# Mutations in a minibinder against a phosphoribosyltransferase

The target is a phosphoribosyltransferase from Epsilonproteobacteria.

Target sequence: MNKLYYSYEMCKEDTKKLTNIIKTFESDALLGVARGGLTLTHLISQALNQRDVFTINSISYERKSQKNSVDIFNIPDLSEYKRVLILDDIVDSGKTMKAILELLKEKYPNTEFKLATLFYKPTALIKPDFYIHKTDVWIEFFWEVDIQI

Starting minibinder: QYDFGNATFTKKEAKAILAFLEAEYKAKAQANQDKYDKIQSDLEARLAASTDEAERAELRAQLGKAKIDQFRAYQEIFRIYDDDRQTVLGRVQ

Modelled complex:
Amino acid sequence: MNKLYYSYEMCKEDTKKLTNIIKTFESDALLGVARGGLTLTHLISQALNQRDVFTINSISYERKSQKNSVDIFNIPDLSEYKRVLILDDIVDSGKTMKAILELLKEKYPNTEFKLATLFYKPTALIKPDFYIHKTDVWIEFFWEVDIQI
Amino acid sequence: QYDFGNATFTKKEAKAILAFLEAEYKAKAQANQDKYDKIQSDLEARLAASTDEAERAELRAQLGKAKIDQFRAYQEIFRIYDDDRQTVLGRVQ
């Protein structure tokens, strides 16, 4: 099984590129998809000097009916924001992100949402509005460390 | 990377070309993985056996560089494949 290590050095380089691309959206808030999107969100918030930073949680479940479900929780109050940039590390299947986007657009119909990621799989259900790399292998991110307790 | 000139393709022809491109890509991606698995395994074994601080620092630097090189080589392999794939898809009649 192919997998590819994504180093801190690569992430610094890519975050610089991504920041320059996403500036055109002129977001007034950032929304990090926990947990995978949190590192990128932190880095982007500093690069943009954006202090309005929120997170959202999701958990995917498998069911006997063969339908996957996605639970979305810790939904922040975004009613005062016009342009929210959603940040995640990768769009893999796109199921989780599709569920998040549908929920947010329904709850906040006057808010524009765009998605930015470091990676995107071309087979995903949705394509991010901004991304750096396409891939079809497993990405091992440098921040995914096994902290022994 | 392939030069398709001004060619266009039937759906049947495109399916065959896409299958070939994917097989070639997978072979190149696996070869890249095998190359760097060997390099990294050797460096990790040398690091595990070393007690000299200067040698350990050098081995860690080499391991870090090997991981970056692997990433860049894979991205180039994938970029060429994806470019060729998109060209074929855009020329289906």

All structures and effects described here are predictions from a model, and none has been tested by experiment.

## 1. F71L

F71L is expected to weaken the complex greatly. Phe71, on the binder's second helix, nestles among target residues Leu4, Tyr6, Met10, Phe119 and His133. With leucine there, the binder cannot be placed reliably. Hydrophobicity alone thus seems insufficient, and this partly aromatic pocket probably needs a broad, flat ring. The starting sequence remains the working design.

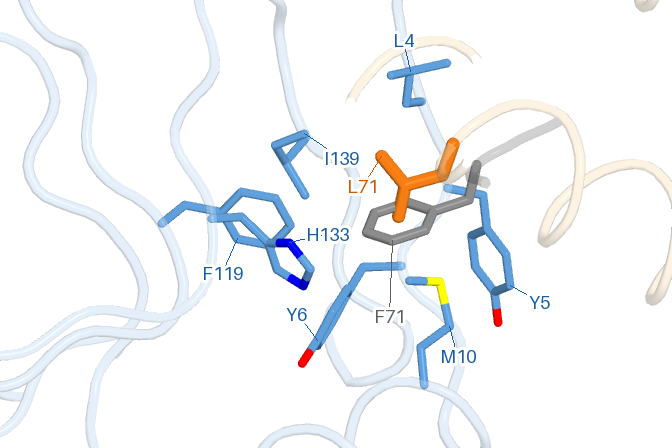
F71L near target Leu4, Tyr6, Met10 and Phe119, with the old side chain gray, the new one orange and target residues blue. Throughout, dashed lines are the polar contacts of just the one model drawn; the text goes by what most predictions agree on, which may be fewer bonds.

## 2. D82Y

D82Y is classed as strongly affinity-reducing in the prediction. Binder Asp82, farther along helix 2, forms a salt bridge with Lys134 in a target loop. Tyrosine removes the charge and adds bulk, and either could explain why the mutant has no well-defined binding mode. Asp82 stays.

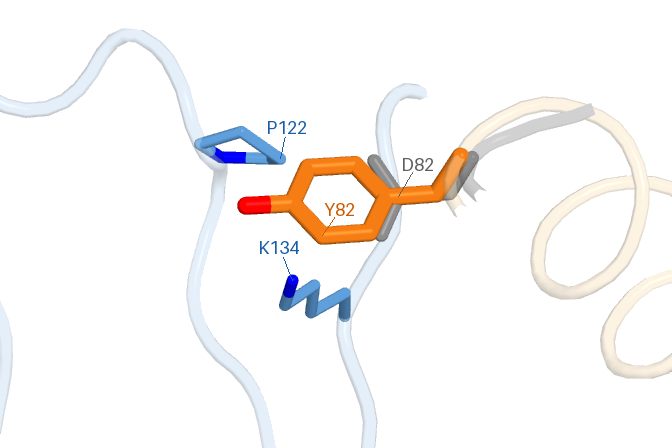
D82Y, laid onto the earlier design's pose, beside target Pro122 and Lys134.

## 3. Q33H and F71S

Here Q33H and F71S are examined together, and predicted binding is greatly diminished. Gln33, on binder helix 1, contacts target Asn2 and hydrogen-bonds to the Lys3 backbone. The mutant's placement is uncertain, and it is rejected. Exchanging the pocket-filling ring for a small, polar serine is the likelier cause, although the two effects are not separated.

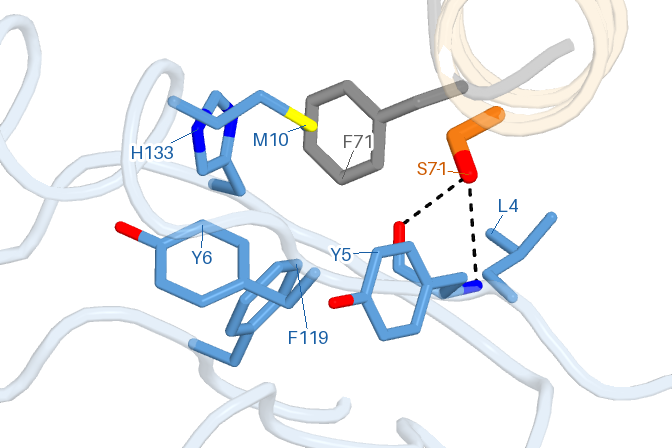
F71S among target Leu4, Tyr6, Met10, Phe119 and His133.

## 4. K12A and F71L

With K12A and F71L in place, the target is predicted to be engaged far worse than by the working design. Binder Lys12, on helix 1, has no lasting contact with the target. No dependable arrangement of the complex emerges, which F71L alone is enough to explain. Neither mutation is kept.

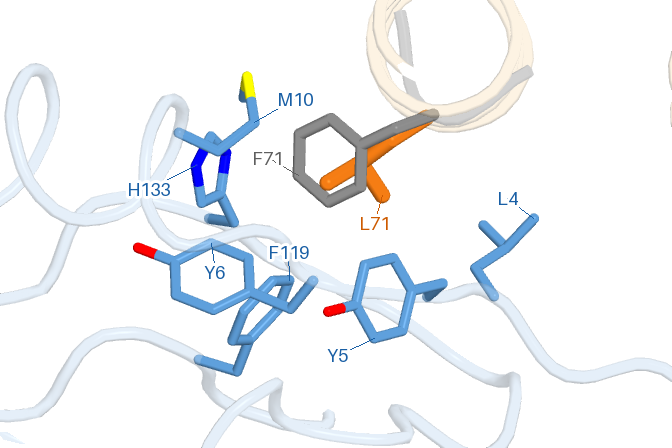
F71L facing target Leu4, Tyr6, Met10, Phe119 and His133.

## 5. I68L

I68L is expected to leave the strength of the complex about unchanged. Both isomers rest against Met10 on a target helix, so the branching of this helix 2 side chain appears unimportant. Elsewhere, the backbone of binder Ala29 gains a hydrogen bond to target Asn2, while binder Gln75 loses its packing against His133. The working design keeps Ile68.

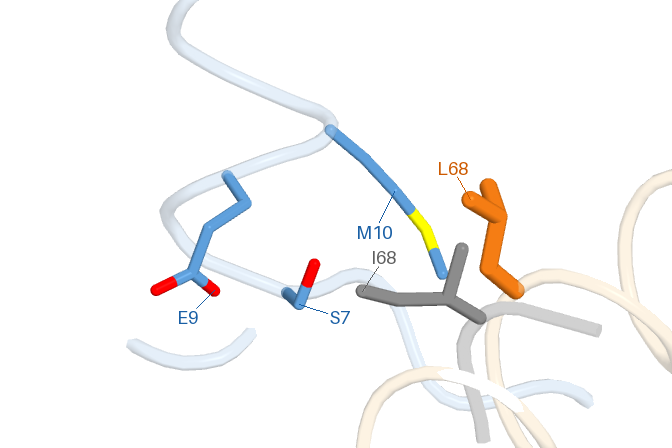
I68L beside target Ser7, Glu9 and Met10.

## 6. R79D

The prediction marks R79D as affinity-enhancing. Arg79, on binder helix 2, has no steady partner, and the new aspartate only grazes target Lys134. Binder Asp82 gains contact with target Pro122, while binder Gln75 loses its hydrogen bond to His133. These contacts explain little, and the benefit is plausibly electrostatic, since a negative charge replaces a positive one near the lysine. R79D enters the working design.

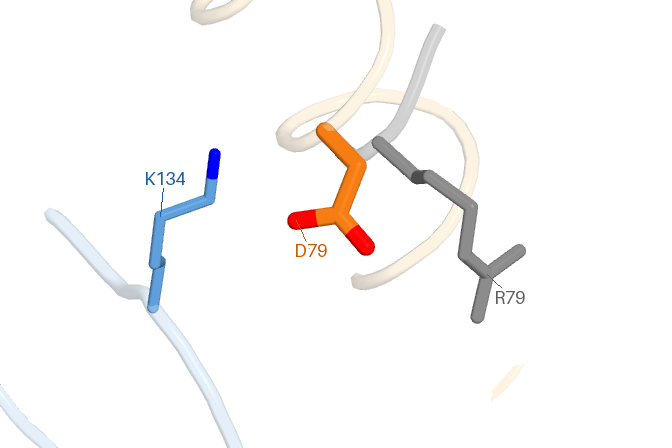
R79D near target Lys134.

## 7. F71L

Here F71L is examined with Asp79 present, and modelled binding falls sharply. Once the ring leaves the pocket around target Tyr6 and Phe119, the binder again lacks a reliable placement. The charge change near Lys134 apparently cannot compensate, and Phe71 stays.

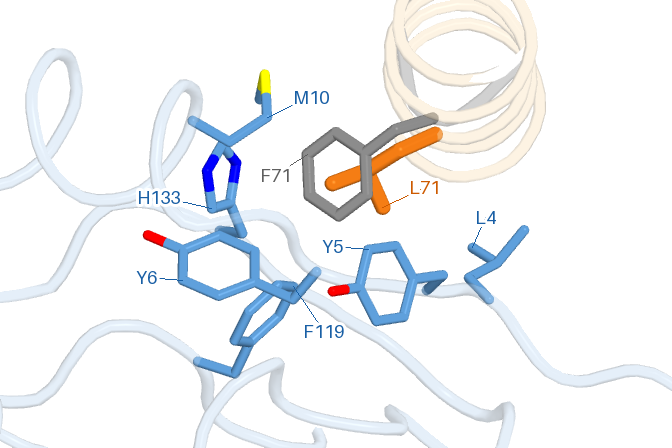
F71L surrounded by target Leu4, Tyr6, Met10, Phe119 and His133.

## 8. A27G

With A27G in place, the target is predicted to be engaged about as well as before. Neither alanine nor glycine at this helix 1 position makes a persistent target contact. Glycine generally destabilizes helices, but no clear cost shows here. The mutation is not carried forward.

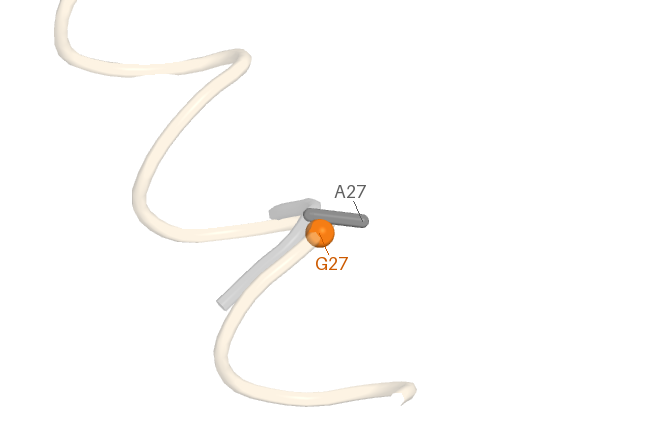
A27G, with no target residue close enough to be drawn.

## 9. Q75E and F78H

Together, Q75E and F78H are expected to weaken the complex greatly. Phe78, on binder helix 2, lies across target loop residues Pro122, Lys134, Thr135 and Asp136, whereas the smaller, more polar histidine reaches only Lys134. Binder Glu75 hydrogen-bonds to target His133, but lacks the glutamine's packing there and its bond to the Lys134 backbone. Poorer coverage of the loops is a likely cause, to which both mutations may contribute. The pair is rejected.

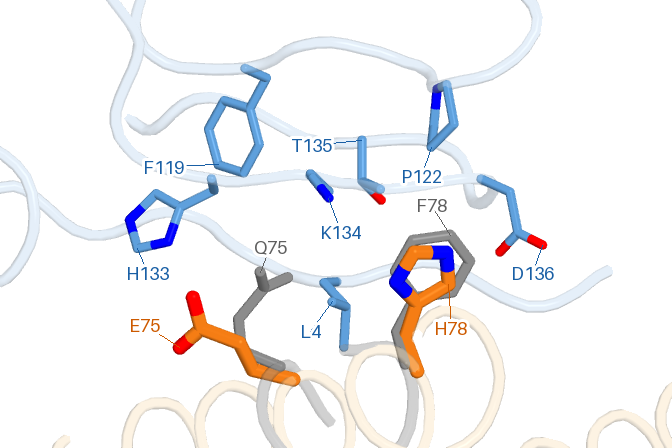
Q75E and F78H against target Pro122, His133, Lys134, Thr135 and Asp136.

## 10. Y74N and D82E

The combination of Y74N and D82E is computed to be affinity-reducing. Tyr74, on binder helix 2, lies against target Leu4 and Val137 and hydrogen-bonds to Thr135 and to both the side chain and backbone of Asp136. The shorter asparagine retains only Leu4. Binder Glu82 still touches target Pro122 but loses the Lys134 salt bridge despite its conserved charge. Side-chain length may matter at both sites, and neither mutation is kept.

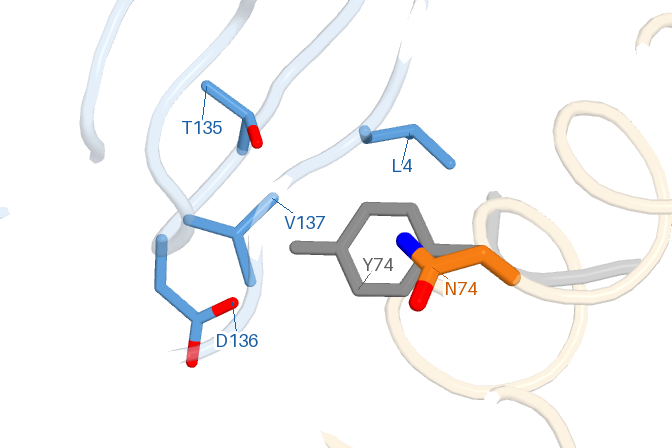
Y74N near target Leu4, Thr135, Asp136 and Val137.

## 11. I68D

Here I68D is examined, and predicted binding is enhanced. Binder Ile68 touches target Glu9 and Met10, while aspartate keeps the Met10 contact and adds a hydrogen bond to Ser7. Binder Gln33 and Gln75 also gain hydrogen bonds, to the target's Met1 backbone and His133 respectively, and binder Asp82 slips off Pro122. Since leucine made little difference, the site probably rewards a polar group that can pair with the serine hydroxyl. I68D joins R79D in the working design.

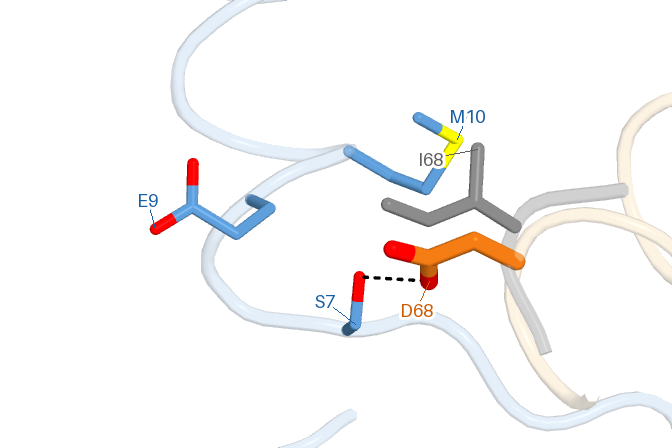
I68D beside target Ser7, Glu9 and Met10.

## 12. R72W

With R72W in place, modelled engagement of the target is worse than in the working design. Arg72, on binder helix 2, leans on target Met10 and forms a salt bridge with Glu13. Tryptophan gives up both for contact with His133, and Tyr25 on binder helix 1 loses its hold on target Asp136. Aromatic bulk seems a poor exchange for charge pairing here, and Arg72 stays.

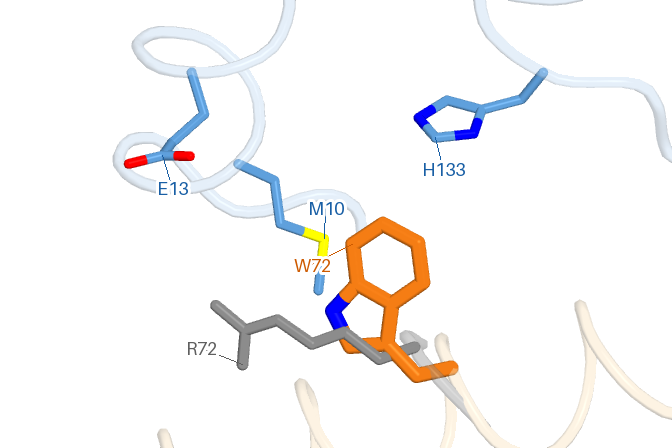
R72W near target Met10, Glu13 and His133.

## 13. D68N and Q75L

D68N with Q75L is expected to strengthen the complex. Binder Asn68 keeps the contacts with target Ser7 and Met10 and adds a hydrogen bond to Glu9, as an amide can donate to a carboxylate that aspartate would repel. Binder Leu75 rests against target His133 without the glutamine's hydrogen bonds.

Binder Phe71 meanwhile trades His133 for target Tyr5 and Ile139, and binder Asp79 forms a salt bridge with Lys134. The gain cannot be assigned to either mutation alone, and both enter the working design.

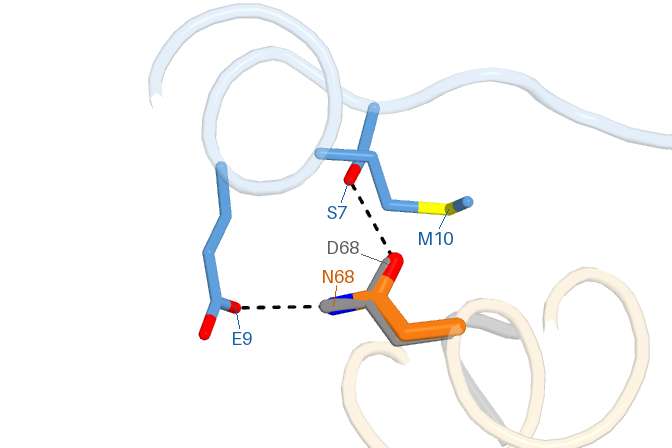
D68N beside target Ser7, Glu9 and Met10.

## 14. F78Q

F78Q is predicted to be strongly affinity-reducing. Glutamine touches target Lys134 and hydrogen-bonds to its backbone, but abandons Pro122, Thr135 and Asp136. Among other shifts, binder Asn68 loses target Met10, and Phe71 loses Tyr5 and Ile139. Added hydrogen bonding apparently cannot replace the ring's broad contact surface, so Phe78 is retained.

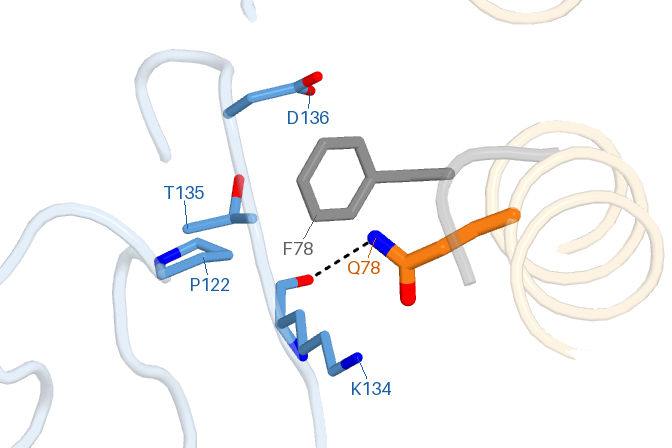
F78Q against target Pro122, Lys134, Thr135 and Asp136.

## 15. F78H

Here F78H is examined alone, and predicted binding is diminished. Histidine keeps target Lys134 and Thr135 but misses Pro122 and Asp136, and the salt bridge from binder Asp79 disappears. The loss is milder than with glutamine, suggesting that a flat ring partly substitutes for phenylalanine. The working design is unchanged.

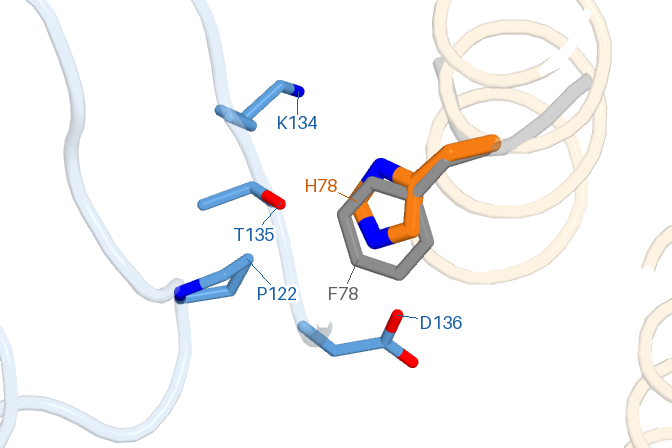
F78H against target Pro122, Lys134, Thr135 and Asp136.

## 16. A29I and L75Y

With A29I and L75Y in place, the target is expected to be engaged less well. Position 29, on binder helix 1, only brushes the target's N-terminus with either side chain. Binder Tyr75 reaches beyond target His133 to Leu4, Phe119 and the Lys134 backbone. However, binder Phe71 shifts from Tyr5 and Ile139 to His133, and binder Tyr74 loses its hydrogen bond to Thr135. The larger residue may crowd its neighbours, though A29I could also contribute. Both are dropped.

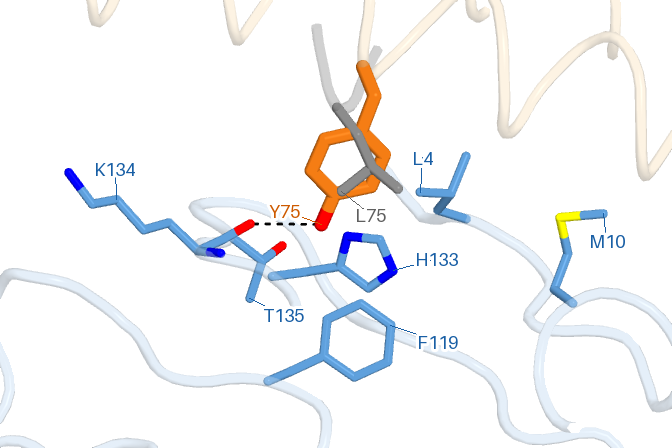
L75Y among target Leu4, Phe119, His133 and Lys134.

## 17. R85S

R85S is expected to leave the complex about as strong as before. Arg85, on binder helix 2, only skims target Pro122, and serine makes no lasting contact, so the position appears peripheral. The working design keeps Arg85.

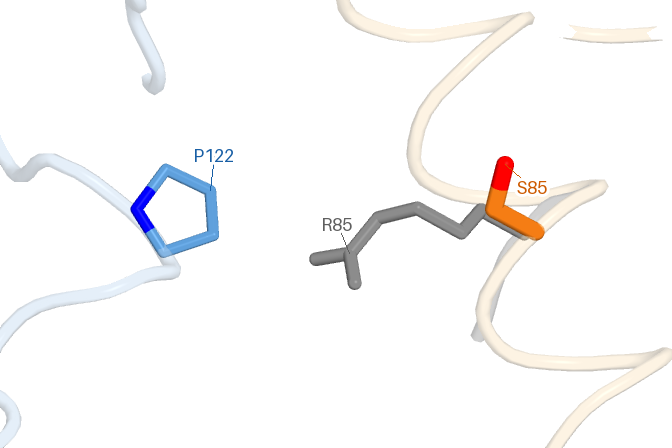
R85S near target Pro122.

## What the target favors

The best design carries I68N, Q75L and R79D and is predicted to bind far better than the starting minibinder, with a confidently modelled interface.

Final sequence: QYDFGNATFTKKEAKAILAFLEAEYKAKAQANQDKYDKIQSDLEARLAASTDEAERAELRAQLGKAKNDQFRAYLEIFDIYDDDRQTVLGRVQ

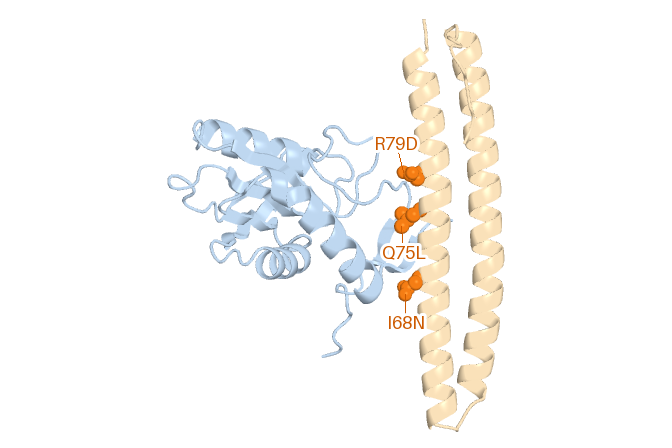
The whole final complex, with the target pale blue, the binder pale orange and side chains that differ from the start as orange spheres.

The predictions favor an aromatic core on binder helix 2. Phe71 fills the pocket around target Leu4, Tyr6, Met10 and Phe119, and Phe78 covers the loops at Pro122 and Lys134 to Asp136. Between them, binder Tyr74 combines packing with hydrogen bonds to target Thr135 and Asp136, although its contribution is not isolated.

Around this core they favor complementary polar groups. These are a short hydrogen-bonding residue at binder position 68 for target Ser7 and Glu9, arginine at 72 for Glu9 and Glu13, and aspartates at 79, 82 and 83 around Lys134. Leucine suits position 75, at least alongside Asn68.

They disfavor smaller or more polar replacements for either phenylalanine, bulky aromatics in place of the charges at 72 and 82, and possibly a large ring at 75. The peripheral mutations at 27 and 85 make little predicted difference.